The starting design was a nanobody modelled against a DUF4440 domain-containing protein from Actinomycetes. It sat with CDR3 across the target's surface, supported by CDR2 and part of the framework.

Target sequence: MSDSDLQEIRDVVARIEHAQHGELVEEFVSLFRADAVWTTGHGKRLYGRDAIAEFTAGVLPGSTAEGTATYEVDRVLFLRPDVAAVTVRQQYRSRSGAETAAGAPMYVMTKEDGRWLLAANQNTIVVGSA

Starting nanobody: QVQLVESGGGLVQPGGSLRLSCAASGFTFSDYAMAWFRQAPGKEREGVSWLSSDGSVATYVDSVKDRFTISRHNANNTVYLQMNMLKPEDTAIYYCAAGPSLLAIGFNGVPDYWGQGTQVTVSS

Structure prediction before any mutation:
């Protein structure tokens, strides 16, 4: 792996946060491979970028009215030079800044034509978070 | 202790209507976004509709738009789902859910609390 790869992976996670905060449907969807899988925190699976796009277009607009979430890369495990498992600390906050819930998603990312893309996203709630 | 208790399910003919209610206790209801999810036999649980804590923002999946209406009455700690023009495809157990924001319960799909569910069956 290289320092460039680590920075690009961090940049993808930052773009997830940015797209979420701005409710930027096309920006969010563009981070995924065509064959990506997104599993929501309650176990719904969205197979492929088209399904992810339909869900995002229907649900993301308006979703930040009461608060947002921040995303911080926890660790990056390179399974191969072009395949990474990425753990993320996710913190939900109200509009006033109060911490409301936490998540611990795992992302699998692959480098495709020189760019890191999301291949699988697994949302996970942290039980008992204050 | 947090409780979400759904009611109003039942058997209805295609084209009919039902109104689901979810009575909430054990938390400050007006601080929570509320949602309805459903799970049909053999299928994954899926979100149906989401409503902000003050009721000002409502979101629906495409398959129920213009047929279902989510609303809430914060003084009574109750969220509702009015279901019109029901189809056999709407047959499912419907669950009430609560979370700290629309982002949490809707987009990321991570509600804090779930109800026990109420059965809706649409058949001729």
């Amino acid at each position: 792996m290289s320092d460039s790869d680590l920075q690009e992976i961090r940049d993808v996670v930052a773009r997830i946060e940015h797209a979420q905060h701005g409710e930027l449907v096309e920006e969010f969807v563009s981070l995924f491979r065509a064959d990506a899988v997104w599993t929501t925190g309650h176990g719904k699976r969205l197979y492929g970028r088209d399904a992810i796009a339909e869900f995002t277009a229907g649900v993301l607009p308006g979703s930040t009215a009461e608060g947002t979430a921040t995303y911080e890369v926890d660790r990056v495990l390179f399974l191969r030079p072009d395949v990474a498992a990425v753990t993320v600390r996710q913190q939900y906050r109200s509009r006033s800044g109060a911490e409301t819930a936490a998540g611990a998603p795992m992302y699998v990312m692959t480098k495709e034509d020189g760019r890191w893309l999301l291949a699988a996203n697994q949302n996970t709630i942290v039980v008992g978070s204050a | 202790q947090v409780q979400l208790v759904e009611s109003g399910g039942g058997l209805v003919q295609p084209g009919g209507s039902l109104r689901l209610s979810c009575a909430a206790s054990g938390f400050t209801f007006s601080d929570y976004a509320m949602a309805w999810f459903r799970q049909a036999p053999g299928k994954e649980r899926e979100g149906v509709s989401w409503l902000s804590s003050d009721g000002s923002v409502a979101t629906y999946v495409d398959s129920v738009k213009d047929r279902f209406t989510i609303s809430r009455h914060n003084a009574n700690n109750t969220v509702y789902l009015q279901m019109n023009m029901l189809k056999p495809e709407d047959t499912a157990i419907y669950y009430c859910a609560a979370g700290p924001s629309l982002l949490a319960i809707g987009f990321n799909g991570v509600p804090d609390y779930w109800g026990q569910g109420t059965q809706v069956t649409v058949s001729s």

Residues are numbered sequentially along each chain, not by an antibody scheme. All structures, and the effect of every edit, came from computer prediction rather than measurement.

In CDR3, F107 lay in a largely hydrophobic pocket formed by target F28, W38, F55, T56, V59 and L60. Binder L103, A104, N108 and V110 gathered around target Y92, while the loop's backbone hydrogen-bonded to target G41, H42 and S63. In CDR2, S52 and S53 met target E66, and framework E44 and E46 formed salt bridges with target R45 and K44, respectively.

The first round combined S53->R in CDR2 with D112->E in CDR3, and predicted affinity was higher. The serine had hydrogen-bonded to target E66; arginine kept the backbone bond, lay against the glutamate and formed a salt bridge with it. Binder D112 had only grazed target A101 and I125, and E112 made no lasting contact. Binder E44 lost its salt bridge. Arginine's reach and charge were the likelier source of the gain, though the edits were not separated. Both entered the parent sequence, the best design so far and the basis for further edits.

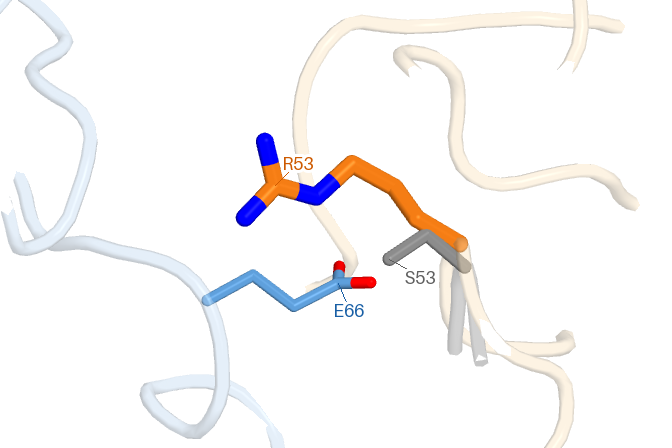
S53->R beside target E66, with the old side chain in gray, the new one in orange and the target in blue. Each close-up shows one of several predicted models, with close polar atoms joined by dashes; some don't hold up in repeat predictions, and the text doesn't count them.

Round two paired the reversal R53->S with L103->F in CDR3, which lowered predicted affinity. The salt bridge to target E66 disappeared. Phenylalanine kept leucine's contacts with target T68, A69 and Y92 and reached Q20 and T64, but binder N108 lost its hydrogen bond to Q20. Either the shorter residue at 53 or crowding by the ring could have been responsible. The parent sequence stayed as it was.

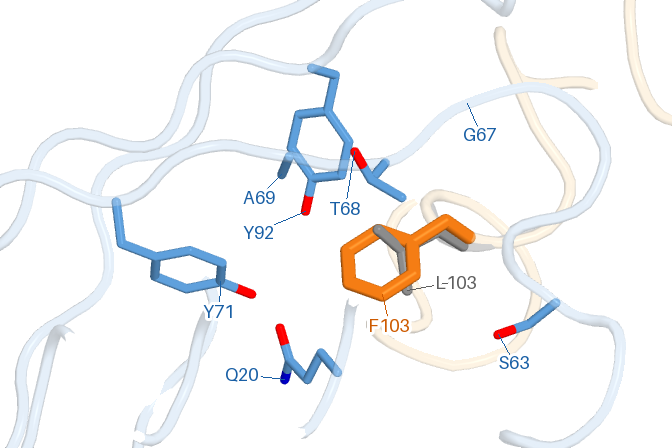
L103->F among target Q20, S63, T68, A69 and Y92.

With L103->T and F107->M, both in CDR3, predicted affinity was much lower. The variant could not be placed reliably on the target, so its contacts were unknown. A small polar residue had replaced the leucine against target Y92, and a flexible chain had replaced the ring in the pocket, plausibly weakening two hydrophobic anchors at once. Neither edit was kept.

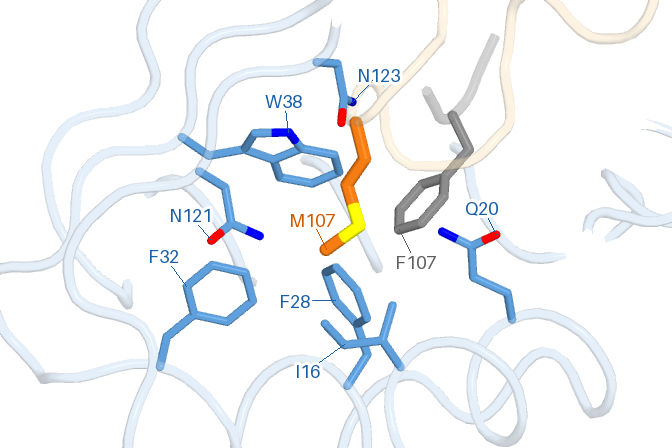
F107->M, with the variant superimposed on the earlier pose, near target Q20, F28 and W38.

Next came A33->R in CDR1 and S52->R in CDR2, and predicted affinity fell sharply. Binder A33 had brushed target E66 and S52 had rested against it. Although arginine complements glutamate in charge, no dependable binding pose emerged. There may have been too little room for two more long, positive side chains beside binder R53, and both were discarded.

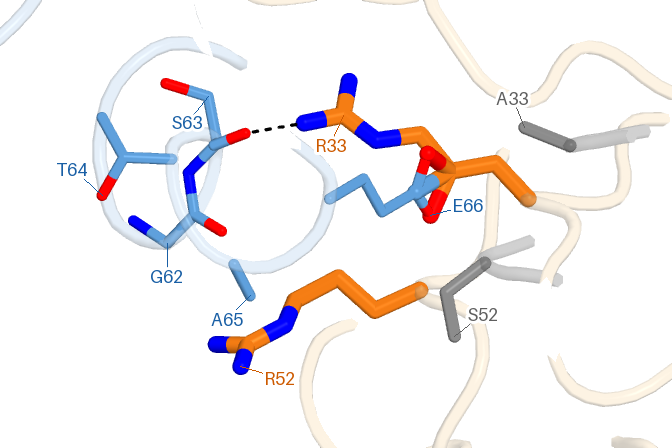
S52->R and A33->R by the target loop from G62 to E66.

Round five tried R53->M in CDR2 and N108->D in CDR3, leaving predicted affinity about the same. Methionine retained the packing and backbone hydrogen bond to target E66 without the salt bridge. Aspartate preserved asparagine's bonds to target Q20, Y92, G41 and N123 and added one to Q90. Either the charge at 53 mattered little or the edits offset each other. The parent sequence was retained.

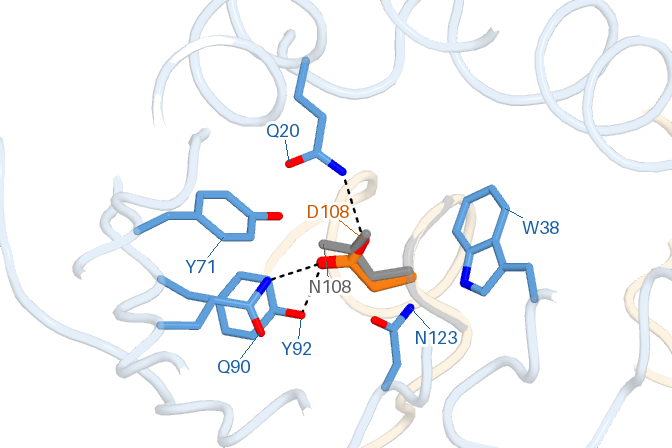
N108->D among target Q20, Y71, Q90, Y92 and N123.

The CDR3 edits V110->W and P111->F gave a far lower predicted affinity. Valine had fitted against target G41, Y92 and I125, while proline had only skimmed target H42. The variant's position on the target was uncertain. Tryptophan may have been too large, or losing proline's rigidity may have changed the loop's shape. The pair was dropped.

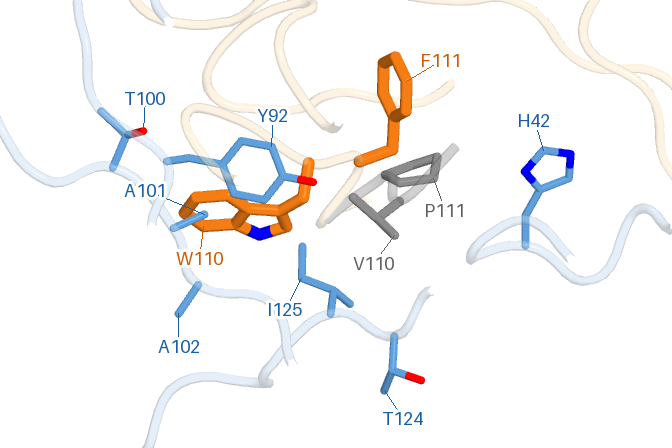
V110->W and P111->F, with the variant overlaid on the earlier pose, near target H42, Y92 and I125.

In round seven, L102->R alone in CDR3 lowered predicted affinity greatly. Leucine had lain against target S63, with a backbone hydrogen bond to E66. Arginine yielded no trustworthy pose, so no new contacts could explain the loss, but a nearby glutamate was evidently not enough to make a positive charge useful here. Leucine stayed.

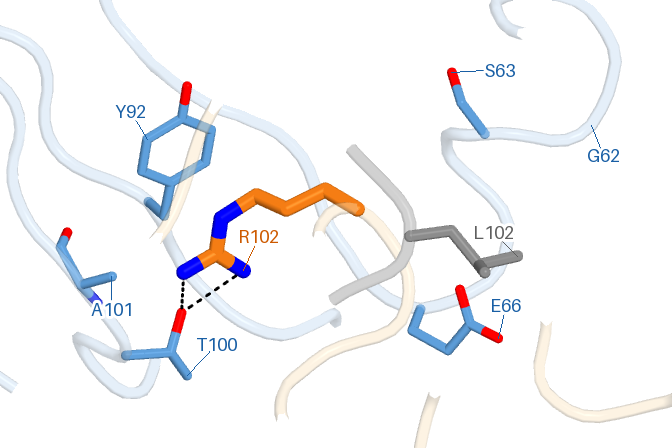
L102->R near target G62, S63 and E66.

At the same position, L102->Y also left predicted affinity much lower. Again the complex could not be modelled with confidence. Since tyrosine is neutral, charge alone could not account for both results; the site seemed to prefer leucine's size and nonpolar shape. The parent sequence was unchanged.

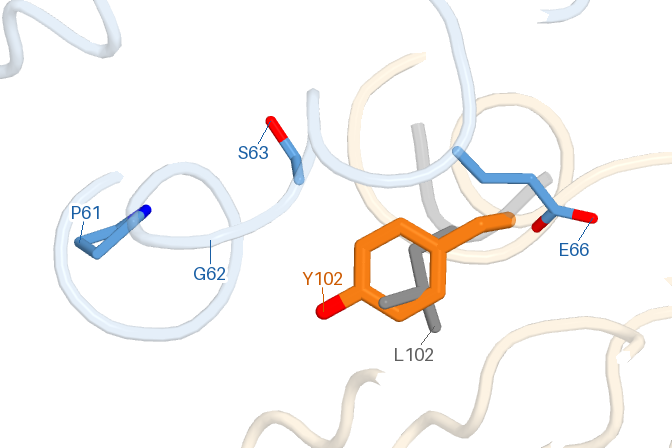
L102->Y near target P61, G62, S63 and E66.

Round nine made P100->R in CDR3, and predicted affinity rose. Arginine touched target T100, as proline had. Elsewhere, binder E44 regained its salt bridge to target R45 and binder T59 met target V59. On the other hand, binder D54 approached the like-charged target E66, L102 lost its backbone bond to that glutamate, and V110 left target Y92. These mixed changes offered no clear explanation, although removing proline may have let the loop settle differently. R100 joined the parent sequence.

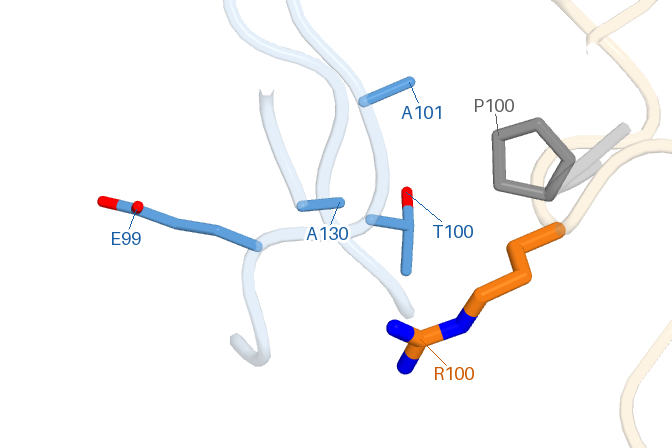
P100->R alongside target E99, T100, A101 and A130.

When L102->K and G106->V were made together in CDR3, predicted affinity dropped steeply. Lysine exchanged leucine's packing against target S63 for a hydrogen bond to the backbone of G62. Valine pressed on target V59, which glycine had scarcely reached. Meanwhile, the framework lost contacts with target H42, K44 and R45. The earlier results at 102 made lysine a suspect, though valine could have contributed. Neither was carried forward.

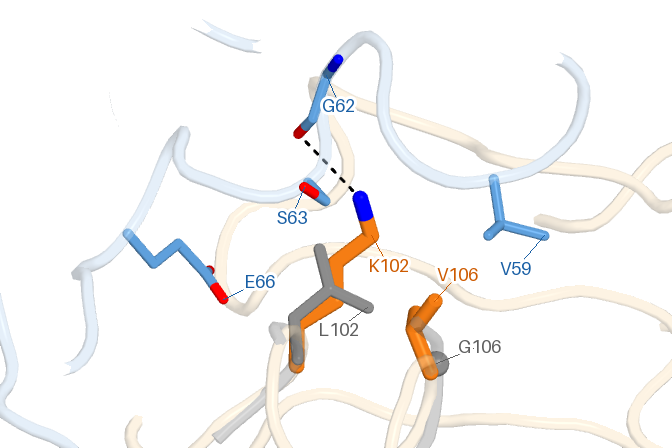
L102->K and G106->V with target V59, G62, S63 and E66.

Round eleven introduced G106->W and F107->I in CDR3, for a much lower predicted affinity. The pose shifted: tryptophan took over phenylalanine's pocket, and isoleucine moved to target G41, Y92 and N123, the partners of binder N108. Framework F37 and E44 lost contacts with target H42, K44 and R45. Filling the pocket from the neighboring position apparently pulled the loop out of register, and the variant was set aside.

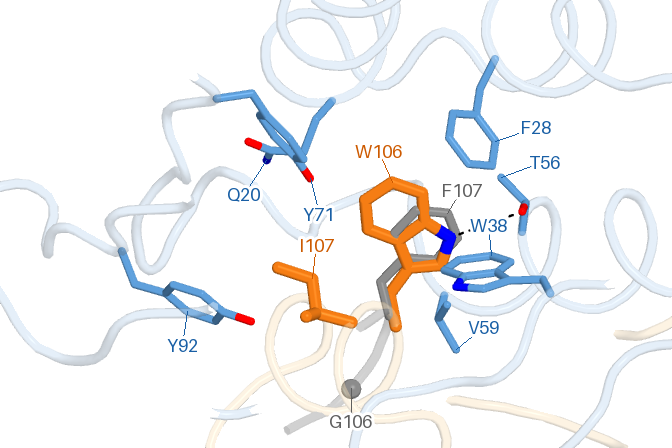
F107->I and G106->W among target F28, W38, T56, V59 and Y92.

Combining R53->Y in CDR2 with F107->I in CDR3 likewise made predicted affinity far lower. Tyrosine stayed against target E66 but could form no salt bridge. Isoleucine touched target F55, T56 and V59 while losing Q20, F28, W38 and L60. Because an uncharged residue at 53 had been tolerated in round five, the underfilled pocket was the more probable cause. Both edits were rejected.

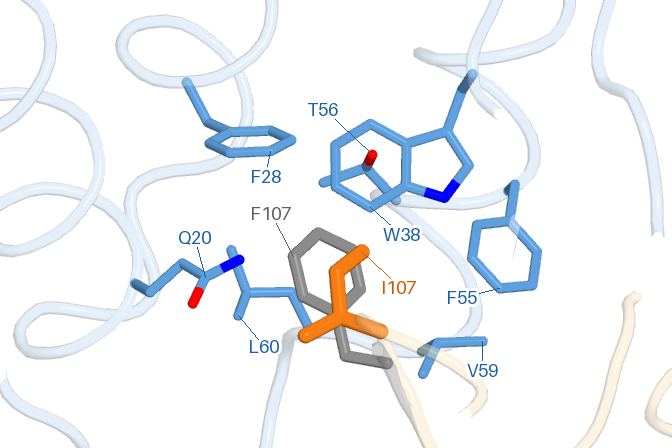
F107->I with target Q20, F28, W38, F55, T56, V59 and L60.

The single CDR3 edit L103->V brought a large fall in predicted affinity. Valine kept the backbone bond to target S63 and the contact with Y92, but lay against Q20, S63 and T64 instead of T68 and A69. Binder F107 also lost touch with target F55. The shorter, beta-branched side chain probably could not span the site as leucine did, so L103 remained.

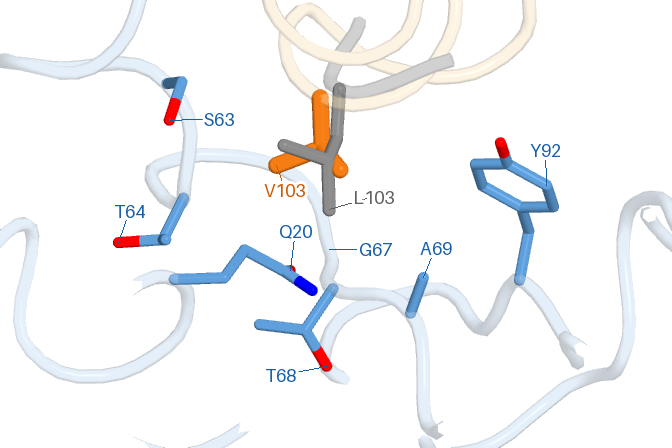
L103->V among target Q20, S63, T64, T68, A69 and Y92.

After the CDR2 edits R53->K and V57->S in round fourteen, predicted affinity was essentially unchanged. Lysine held the packing and backbone bond to target E66, though not the salt bridge, and serine largely withdrew from valine's contacts with target G62 and A65. This suggested that neither the salt bridge nor the valine was essential. The parent sequence stood.

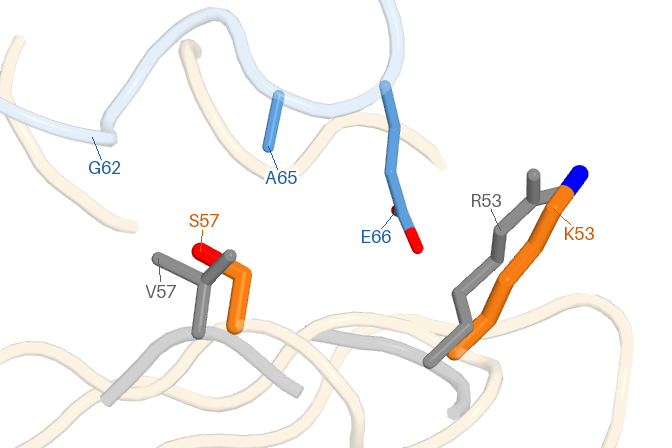
R53->K and V57->S near target G62, A65 and E66.

Round fifteen joined A33->S in CDR1 with V110->F in CDR3, and predicted affinity came out higher. Serine's small hydroxyl group hydrogen-bonded to target E66, which alanine had hardly contacted. Phenylalanine kept valine's contacts with target G41 and I125 and reached Y92, against which binder N108 also settled again. Binder G109 lost its backbone bond to target G41, and binder T59 left target V59. The new hydrogen bond, the aromatic packing or both may have outweighed those losses, and both edits passed into the parent sequence.

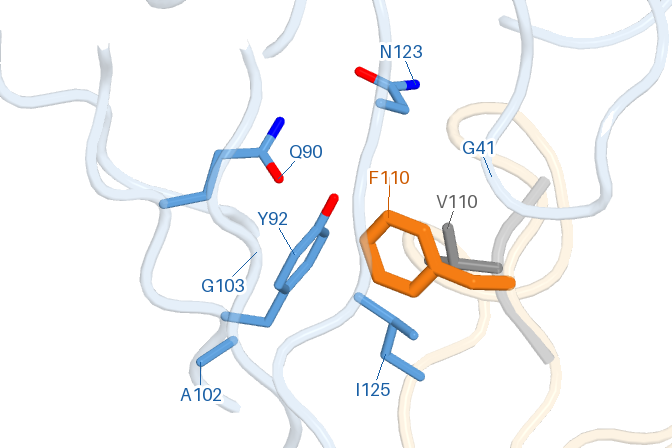
V110->F among target G41, Y92, N123 and I125.

Making F107->L in CDR3 resulted in lower predicted affinity. Leucine still met target W38, F55 and T56 and picked up Q20, but no longer reached F28, V59 or L60. Hydrophobicity alone seemed insufficient for a pocket that a broad, flat ring filled more completely. Phenylalanine was kept.

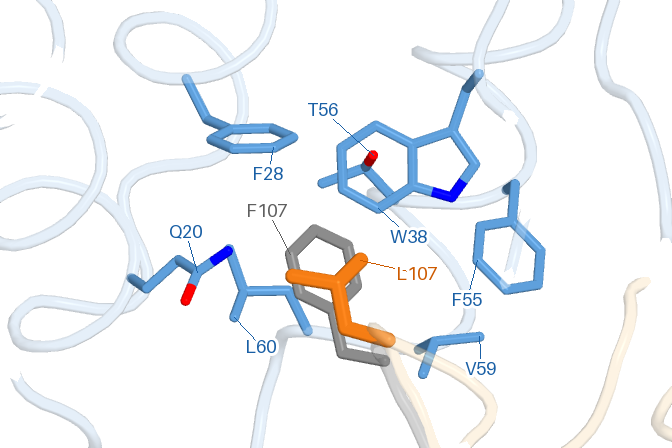
F107->L with target Q20, F28, W38, F55, T56, V59 and L60.

In round seventeen, the CDR3 edit L102->I sent predicted affinity much lower. Isoleucine maintained the contact with target S63 and recovered the backbone bond to E66. Binder F110 gained contacts with target N123 and T124, while binder S101 lost target Y92. The contacts did not explain so large a drop; branching close to the backbone may have strained the loop. The edit was not adopted.

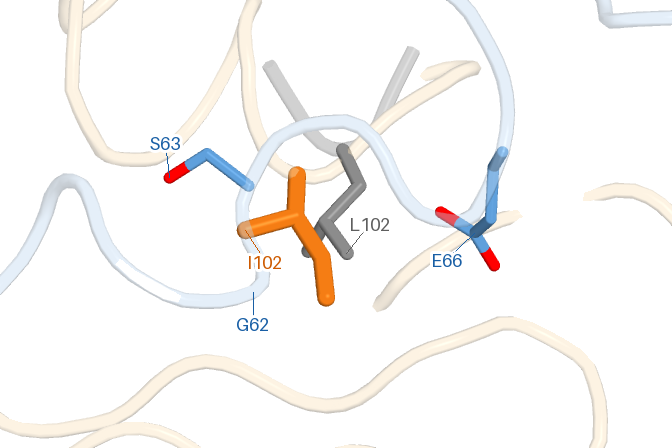
L102->I beside target G62, S63 and E66.

With S52->R in CDR2 and G109->A in CDR3, predicted affinity was far lower. Serine had sat against target E66 and glycine had made backbone hydrogen bonds with target H42, but the variant found no reliable placement. Arginine may have been too bulky, as suspected in round four, or alanine's methyl group may have hindered the backbone's close approach. Neither edit was retained.

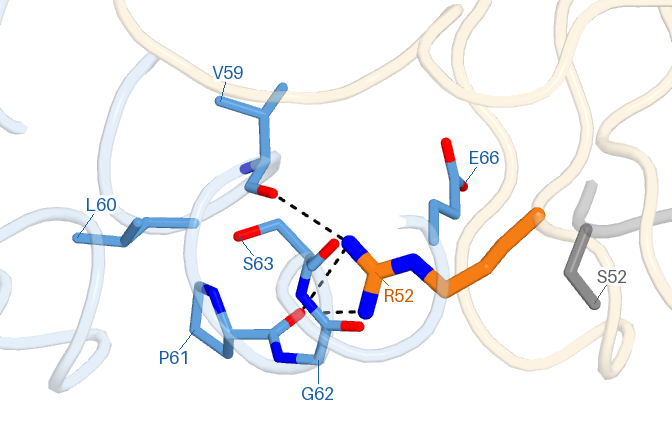
S52->R near target V59, P61, G62, S63 and E66.

The best design overall was the parent sequence from round fifteen, carrying A33->S, S53->R, P100->R, V110->F and D112->E. Its predicted affinity was much higher than that of the starting design, and its interface was modelled with confidence.

Final nanobody: QVQLVESGGGLVQPGGSLRLSCAASGFTFSDYSMAWFRQAPGKEREGVSWLSRDGSVATYVDSVKDRFTISRHNANNTVYLQMNMLKPEDTAIYYCAAGRSLLAIGFNGFPEYWGQGTQVTVSS

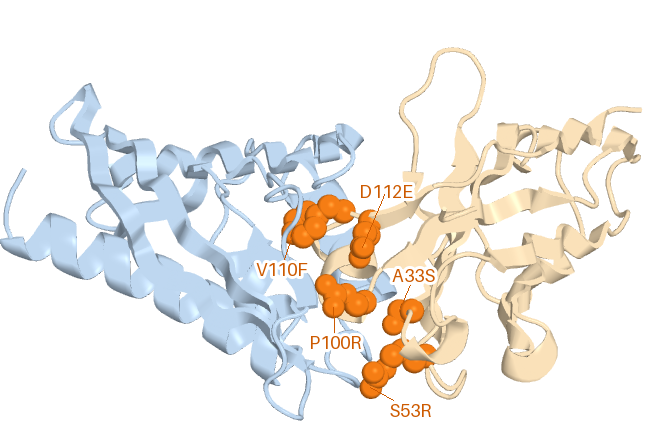
The whole final complex, with the target in pale blue, the binder in pale orange and the side chains that differ from the start as orange spheres.

Against this target, the predictions favored a binder anchored by closely fitted hydrophobic residues in CDR3: phenylalanine at 107 for the pocket around target F28 and W38, leucine at 103 against target T68, A69 and Y92, and leucine at 102 beside target S63. Around these anchors they favored a compact hydrogen-bonding residue at 108, with asparagine or apparently aspartate serving, and arginine at 100, which in the final model touched target T100 and hydrogen-bonded to the backbone of A130. The best design also kept glycine at 109 against target H42 and framework glutamates facing target K44 and R45.

Phenylalanine at 110, against target Y92 and I125, and serine at 33, bonded to target E66, were favored as a pair. A long side chain at 53 also appeared to suit E66, without clearly needing a charge. The predictions argued against replacing binder L102, L103 or F107, even with close chemical relatives. Less directly, since these edits were only tried in pairs, they also argued against arginine at 33 or 52, larger residues at G106 or G109, and tryptophan at 110 together with phenylalanine at 111.